# Exploring a minibinder's interface with LptA

The target is the lipopolysaccharide transport periplasmic protein LptA from Alcanivoracaceae.

Target sequence: MKVASLLAVILLGANATGHAQNPDTSDILIRAERATLNQHAGTGLYEGNAELLQGIRQLRADSIRIELKDGAPQRIEATGGVMLKEEGIVEARGNRLVYDVASQRISVYEQAYVNHQGRVFEGAELEYDLQSKQVDARGGGEDGRVRLVIPAEELE

Starting binder: SRRARAREELALSFLEIFFFLDLIFQAHLLTLIAYLLLRLAGGGGDPAARREARRMVRRFRRSFRRLLRRRDREYRRFLRRARRELRRAERRQ

Every structure and outcome here is a computed prediction, with no measurement of binding behind it.

## The middle and far end of the first helix

Trial 1. What do the binder mutations F20M, L30V and L32R do?

Result: The variant ranks worse, so the starting binder remains the working design. The pose shifts, and M20 trades target L52, Q58 and L59 for K85 and E86, while the shorter V30 loses target I10 and L12. R32 hydrogen-bonds to target Q39, which apparently cannot offset the lost hydrophobic packing.

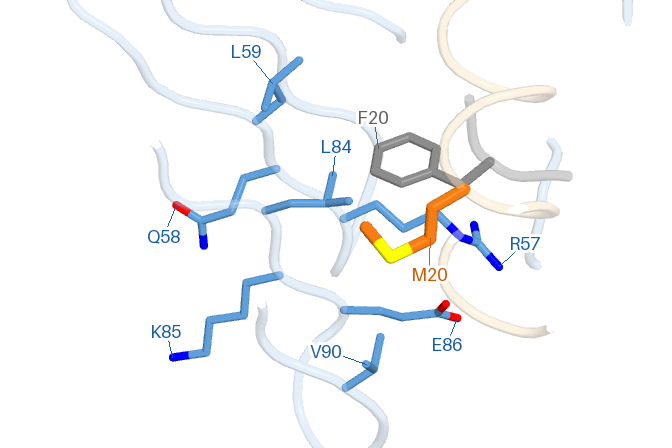
F20M near target R57, L59 and L84, with the old side chain gray, the new one orange and target residues blue. Dashes in these pictures mark polar contacts in a single prediction; the text goes by what most predictions agree on, which may be fewer bonds.

Trial 2. How does the binder fare with E9W, L23M and H28T?

Result: It ranks far worse, with no reliable placement on LptA. In the working design, E9 forms a salt bridge with target R119, and H28 hydrogen-bonds to target Y46 and the backbone of G42 and G44. Tryptophan lacks the charge, and threonine probably lacks the reach. L23 has little contact to lose.

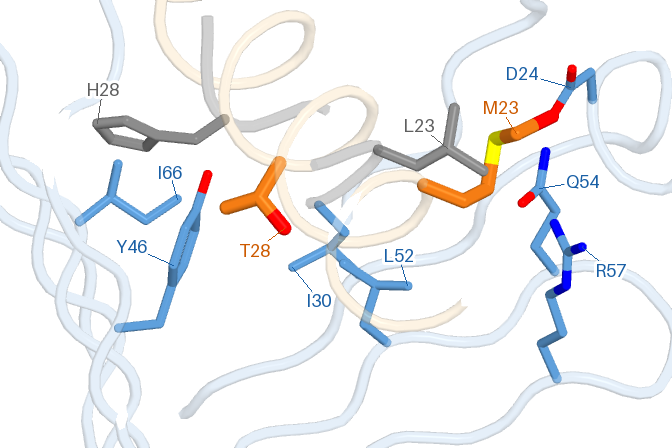
H28T and L23M near target Y46, Q54, R57 and I66.

Trial 3. What follows from L21P, L36W and R59A?

Result: Predicted binding is greatly reduced, and the pose is uncertain. Binder L21 normally sits among target I76, L84, Y99 and I106, where proline may both remove packing and distort the helix. Binder L36, against target Q39, and R59, against target D70 and G71, change too, so the cause is not isolated.

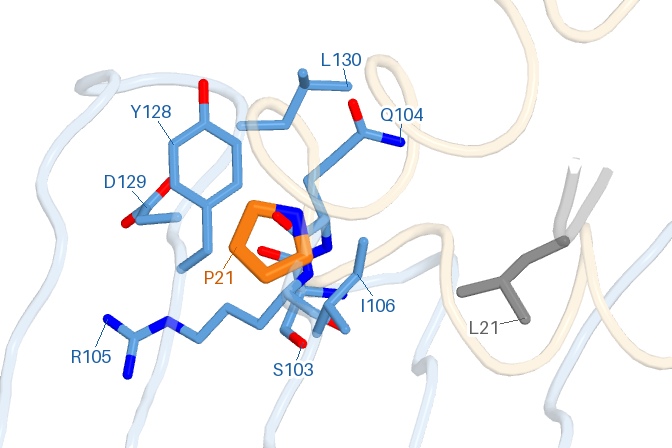
L21P laid onto the working design's pose, near target I106, Y128 and L130.

Trial 4. What about L32W, F64Y and E74Q?

Result: This combination ranks far worse and yields no trustworthy complex. Tryptophan may be too bulky where L32 meets target L37, Q39 and G42. On the second helix, F64Y adds a hydroxyl to a ring that lies against target L12, while E74 has no lasting contact.

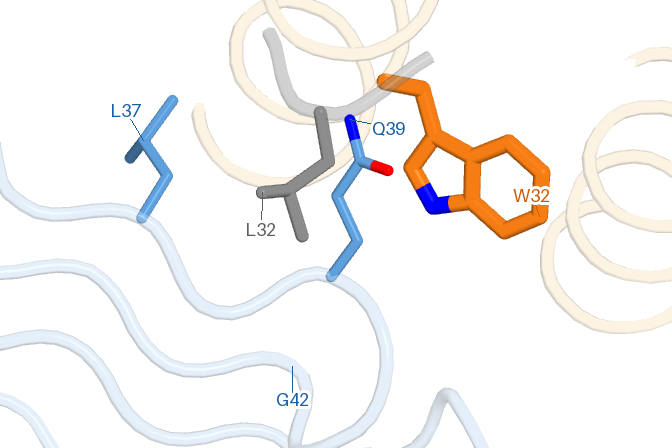
L32W laid onto the working design's pose, beside target L37, Q39 and G42.

Trial 5. How do F14R, L21V and L29F affect the binder?

Result: Predicted binding is sharply reduced, without a dependable pose. Arginine brings charge to where F14 meets target Y128 and V135, probably a poor match. Valine may underfill the L21 pocket, and phenylalanine adds bulk where L29 touches target L68.

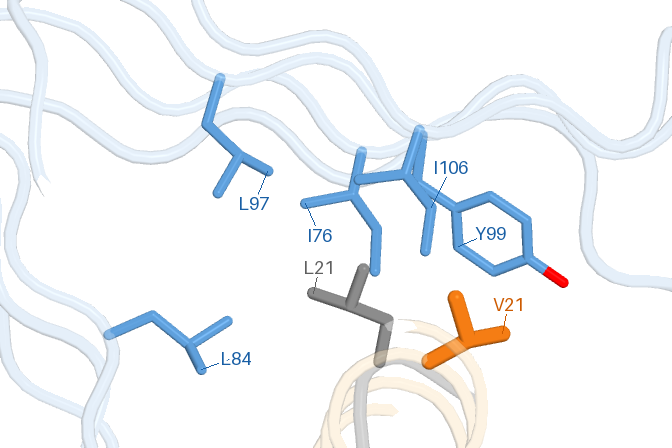
L21V laid onto the working design's pose, among target I76, L84, Y99 and I106.

## Both ends of the first helix and the pockets between

Trial 6. What happens with L30Y, Y35Q and L36W?

Result: The variant ranks better and becomes the working design. Y30 keeps leucine's contact with target L12 and hydrogen-bonds to the backbone of target L11. Q35 and W36 only graze the target L37/Q39 patch that their predecessors rest on. The pose shifts, bringing binder A6 against target F121 and L148. The new bond or the repositioning may help, but no mutation can be credited alone.

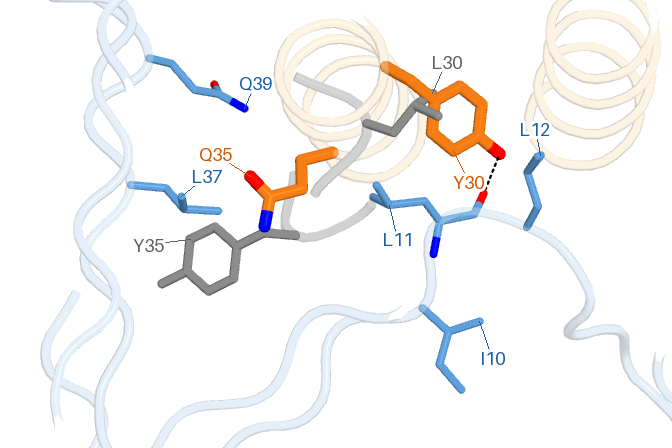
L30Y and Y35Q with target I10, L11, L12, L37 and Q39.

Trial 7. What comes of adding A6Q, F14Y and L21V?

Result: The design ranks far worse and cannot be placed with confidence. Polar groups arrive where A6 meets target F121 and L148 and where F14 meets target I106, L126 and Y128, possibly disturbing hydrophobic packing. L21V again shortens a side chain that reaches target I76 and Y99.

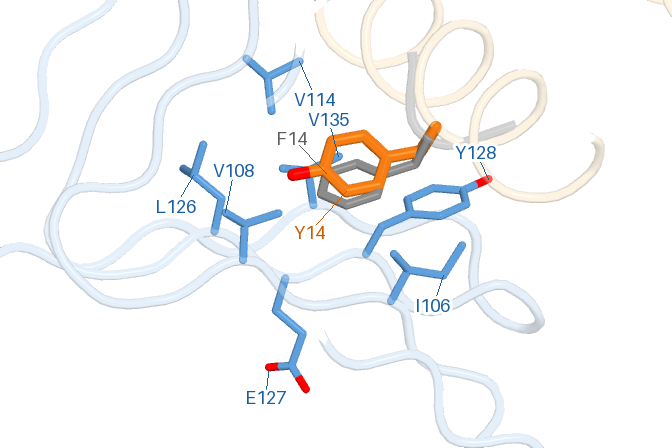
F14Y among target I106, L126, Y128 and V135.

Trial 8. How does the binder respond to R7P, F14R and F20L?

Result: Predicted binding is much reduced, and no convincing pose emerges. R7 only brushes target V135, but proline could disrupt the helix there. F14R again charges a hydrophobic site, and F20L removes the ring lying along target R57, Q58, L59 and L84.

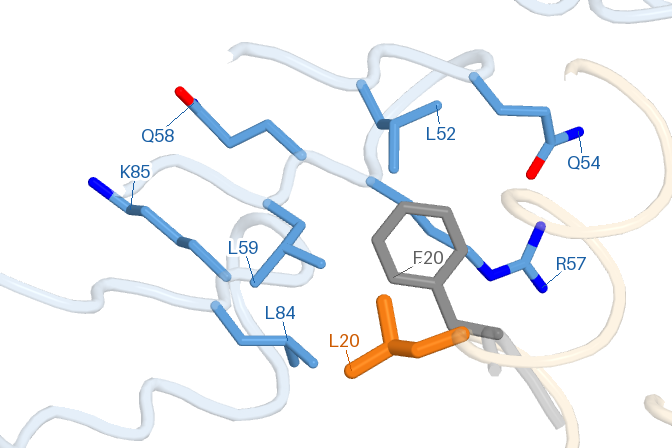
F20L laid onto the working design's pose, near target R57, L59 and L84.

Trial 9. What is the effect of R7Q, H28L and R76E?

Result: The variant ranks far worse, its placement unresolved. Binder R7 and R76 have little or no target contact, so suspicion falls on H28L. Leucine might still pack against target I66 and L68, but its side chain cannot replace histidine's hydrogen bond to the target G42 backbone.

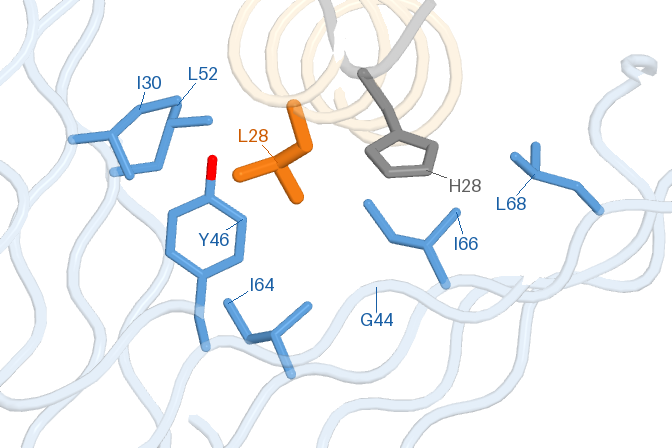
H28L among target G44, Y46, I66 and L68.

## Contacts along both helices

Trial 10. Where do F14I, E16K and L68P leave the design?

Result: It ranks far worse, in a shifted pose. I14 keeps target Y128 but loses I106, L126 and E127. K16 loses target I89 and swaps one like-charge neighbor, target E86, for another, R57, so repulsion probably persists. Binder L68 is peripheral, though proline may distort the second helix.

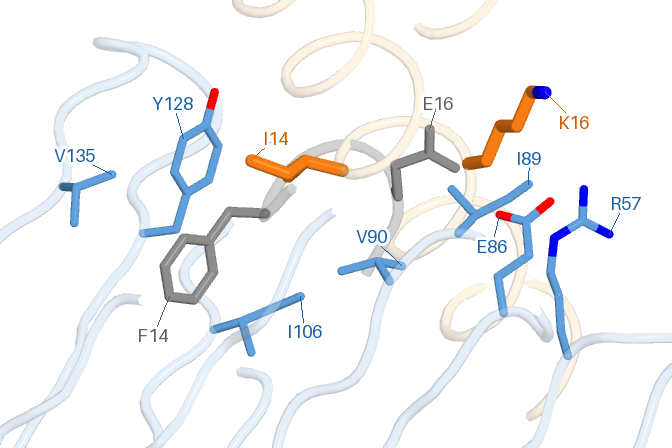
F14I and E16K with target R57, E86, I89, I106 and Y128.

Trial 11. What do E16D, F20Y and R69M change?

Result: Predicted binding is strongly reduced, leaving no credible pose. D16 retains the negative charge that sits near target E86, Y20 adds a hydroxyl to the ring beside target L59 and L84, and R69 only skims target T25. These contacts do not readily explain so large a drop.

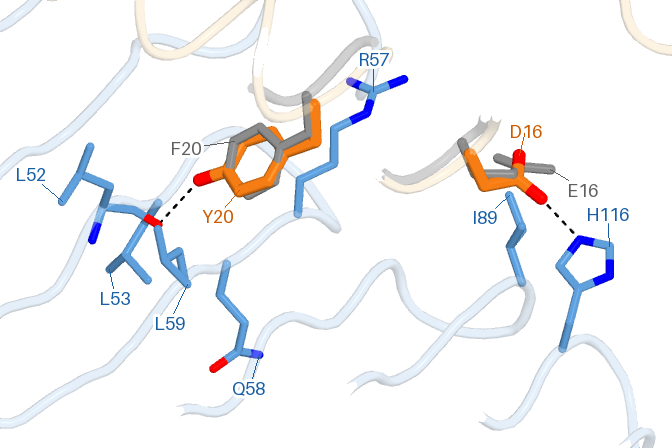
F20Y and E16D near target R57, L59, I89 and H116.

Trial 12. How do F25Y, F64D and Y75F fare?

Result: They rank far worse, with the binding position in doubt. F25 is enclosed by target I66, L68, P73, I76, Y99 and V101, a pocket that may not accept a hydroxyl. F64D replaces a ring against target L12 with a charge, while Y75 scarcely reaches target R57.

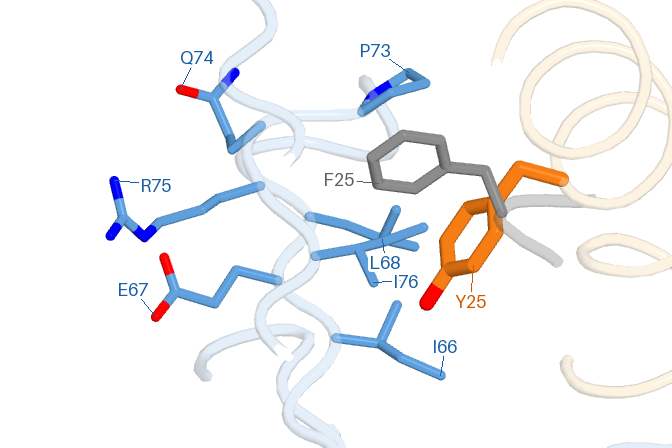
F25Y laid onto the working design's pose, among target I66, L68, P73 and I76.

Trial 13. What happens with L10A, E16P and S63D?

Result: Predicted binding is improved, and all three mutations enter the working design. A10 touches target Y128 instead of leucine's partners V114, F121 and V135. P16 packs against target I89 and V90 and removes the negative charge beside target E86, which plausibly outweighs proline's usual cost in a helix. Binder position 63 has no stable contact before or after. Elsewhere, binder E8 gains a salt bridge with target K133. The individual contributions remain unseparated.

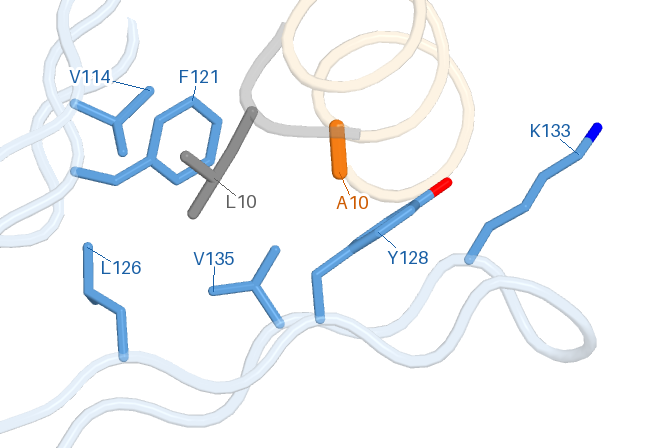
L10A near target V114, F121, Y128, K133 and V135.

Trial 14. What follows from A6T, L12E and T31A?

Result: The variant ranks worse and is set aside. E12 keeps leucine's contact with target H116 and adds a salt bridge to target R119, but the bridge from binder E8 to target K133 disappears. A31 loses target I10, and binder position 6 still makes no steady contact. The losses seem to outweigh the new charge pair.

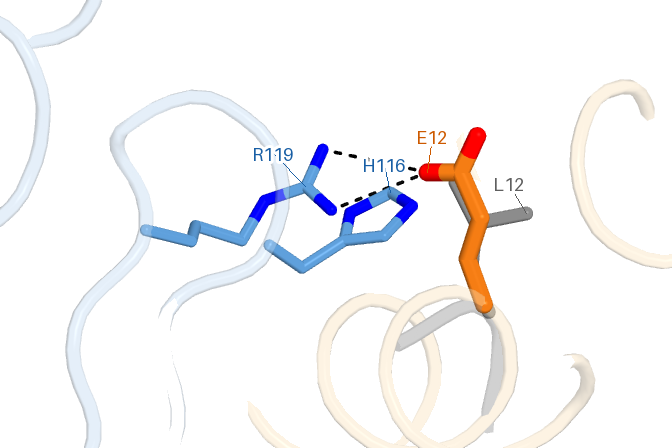
L12E beside target H116 and R119.

Trial 15. What about S13A, F20L and L23W?

Result: Predicted binding is greatly reduced, so the working design stands. A13 gives up serine's hydrogen bond to target H116, and L20 loses target Q58 and L59. W23 lies along target L52, Q54 and R57 and hydrogen-bonds to Q54, engaging more than leucine does. Yet the pose shifts and the salt bridge to target K133 breaks, suggesting that local gains cannot make up for a poorer overall fit.

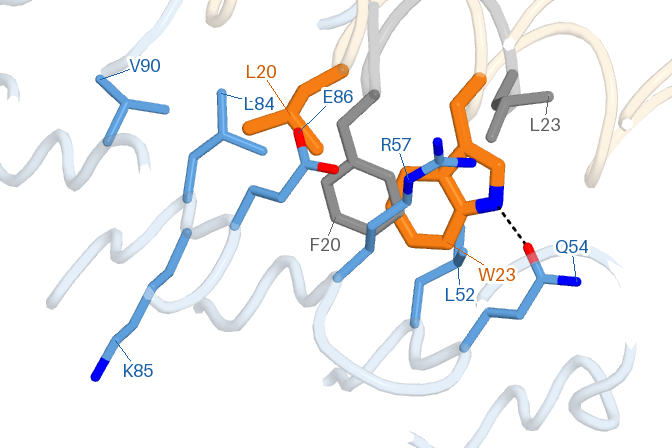
F20L and L23W among target L52, Q54, R57 and L84.

## The whole interface

The best design comes from trial 13 and ranks far better than the start, with a confidently predicted interface. It carries L10A, E16P, L30Y, Y35Q, L36W and S63D.

Final binder: SRRARAREEAALSFLPIFFFLDLIFQAHLYTLIAQWLLRLAGGGGDPAARREARRMVRRFRRDFRRLLRRRDREYRRFLRRARRELRRAERRQ

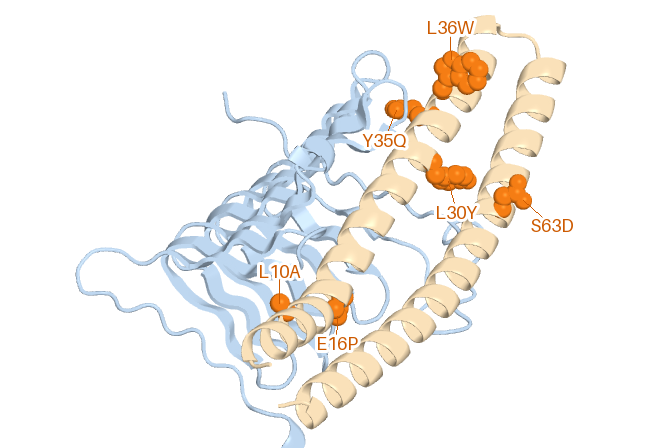
The final complex, with the target pale blue, the binder pale orange and side chains that differ from the start as orange spheres.

The predictions favor a hydrophobic face on the binder's first helix: F14 against target F121 and Y128, I17 and L21 against target L84 and I106, F20 along target R57 to L59, and I24 and F25 against target I66 and I76. Every variant altering binder F14, F20, L21, F25 or H28 ranks lower, though always alongside other mutations.

Around this core, they favor hydrogen bonds from binder S13 to target H116 and from binder H28 to the target G42 backbone, plus an acidic residue facing target K133. The best binder also has a small residue at position 10, an uncharged one at 16 and tyrosine at 30. The changes to avoid appear to be adding charge or hydroxyls to the core, shrinking its side chains, and introducing helical prolines, with binder position 16 the only exception seen.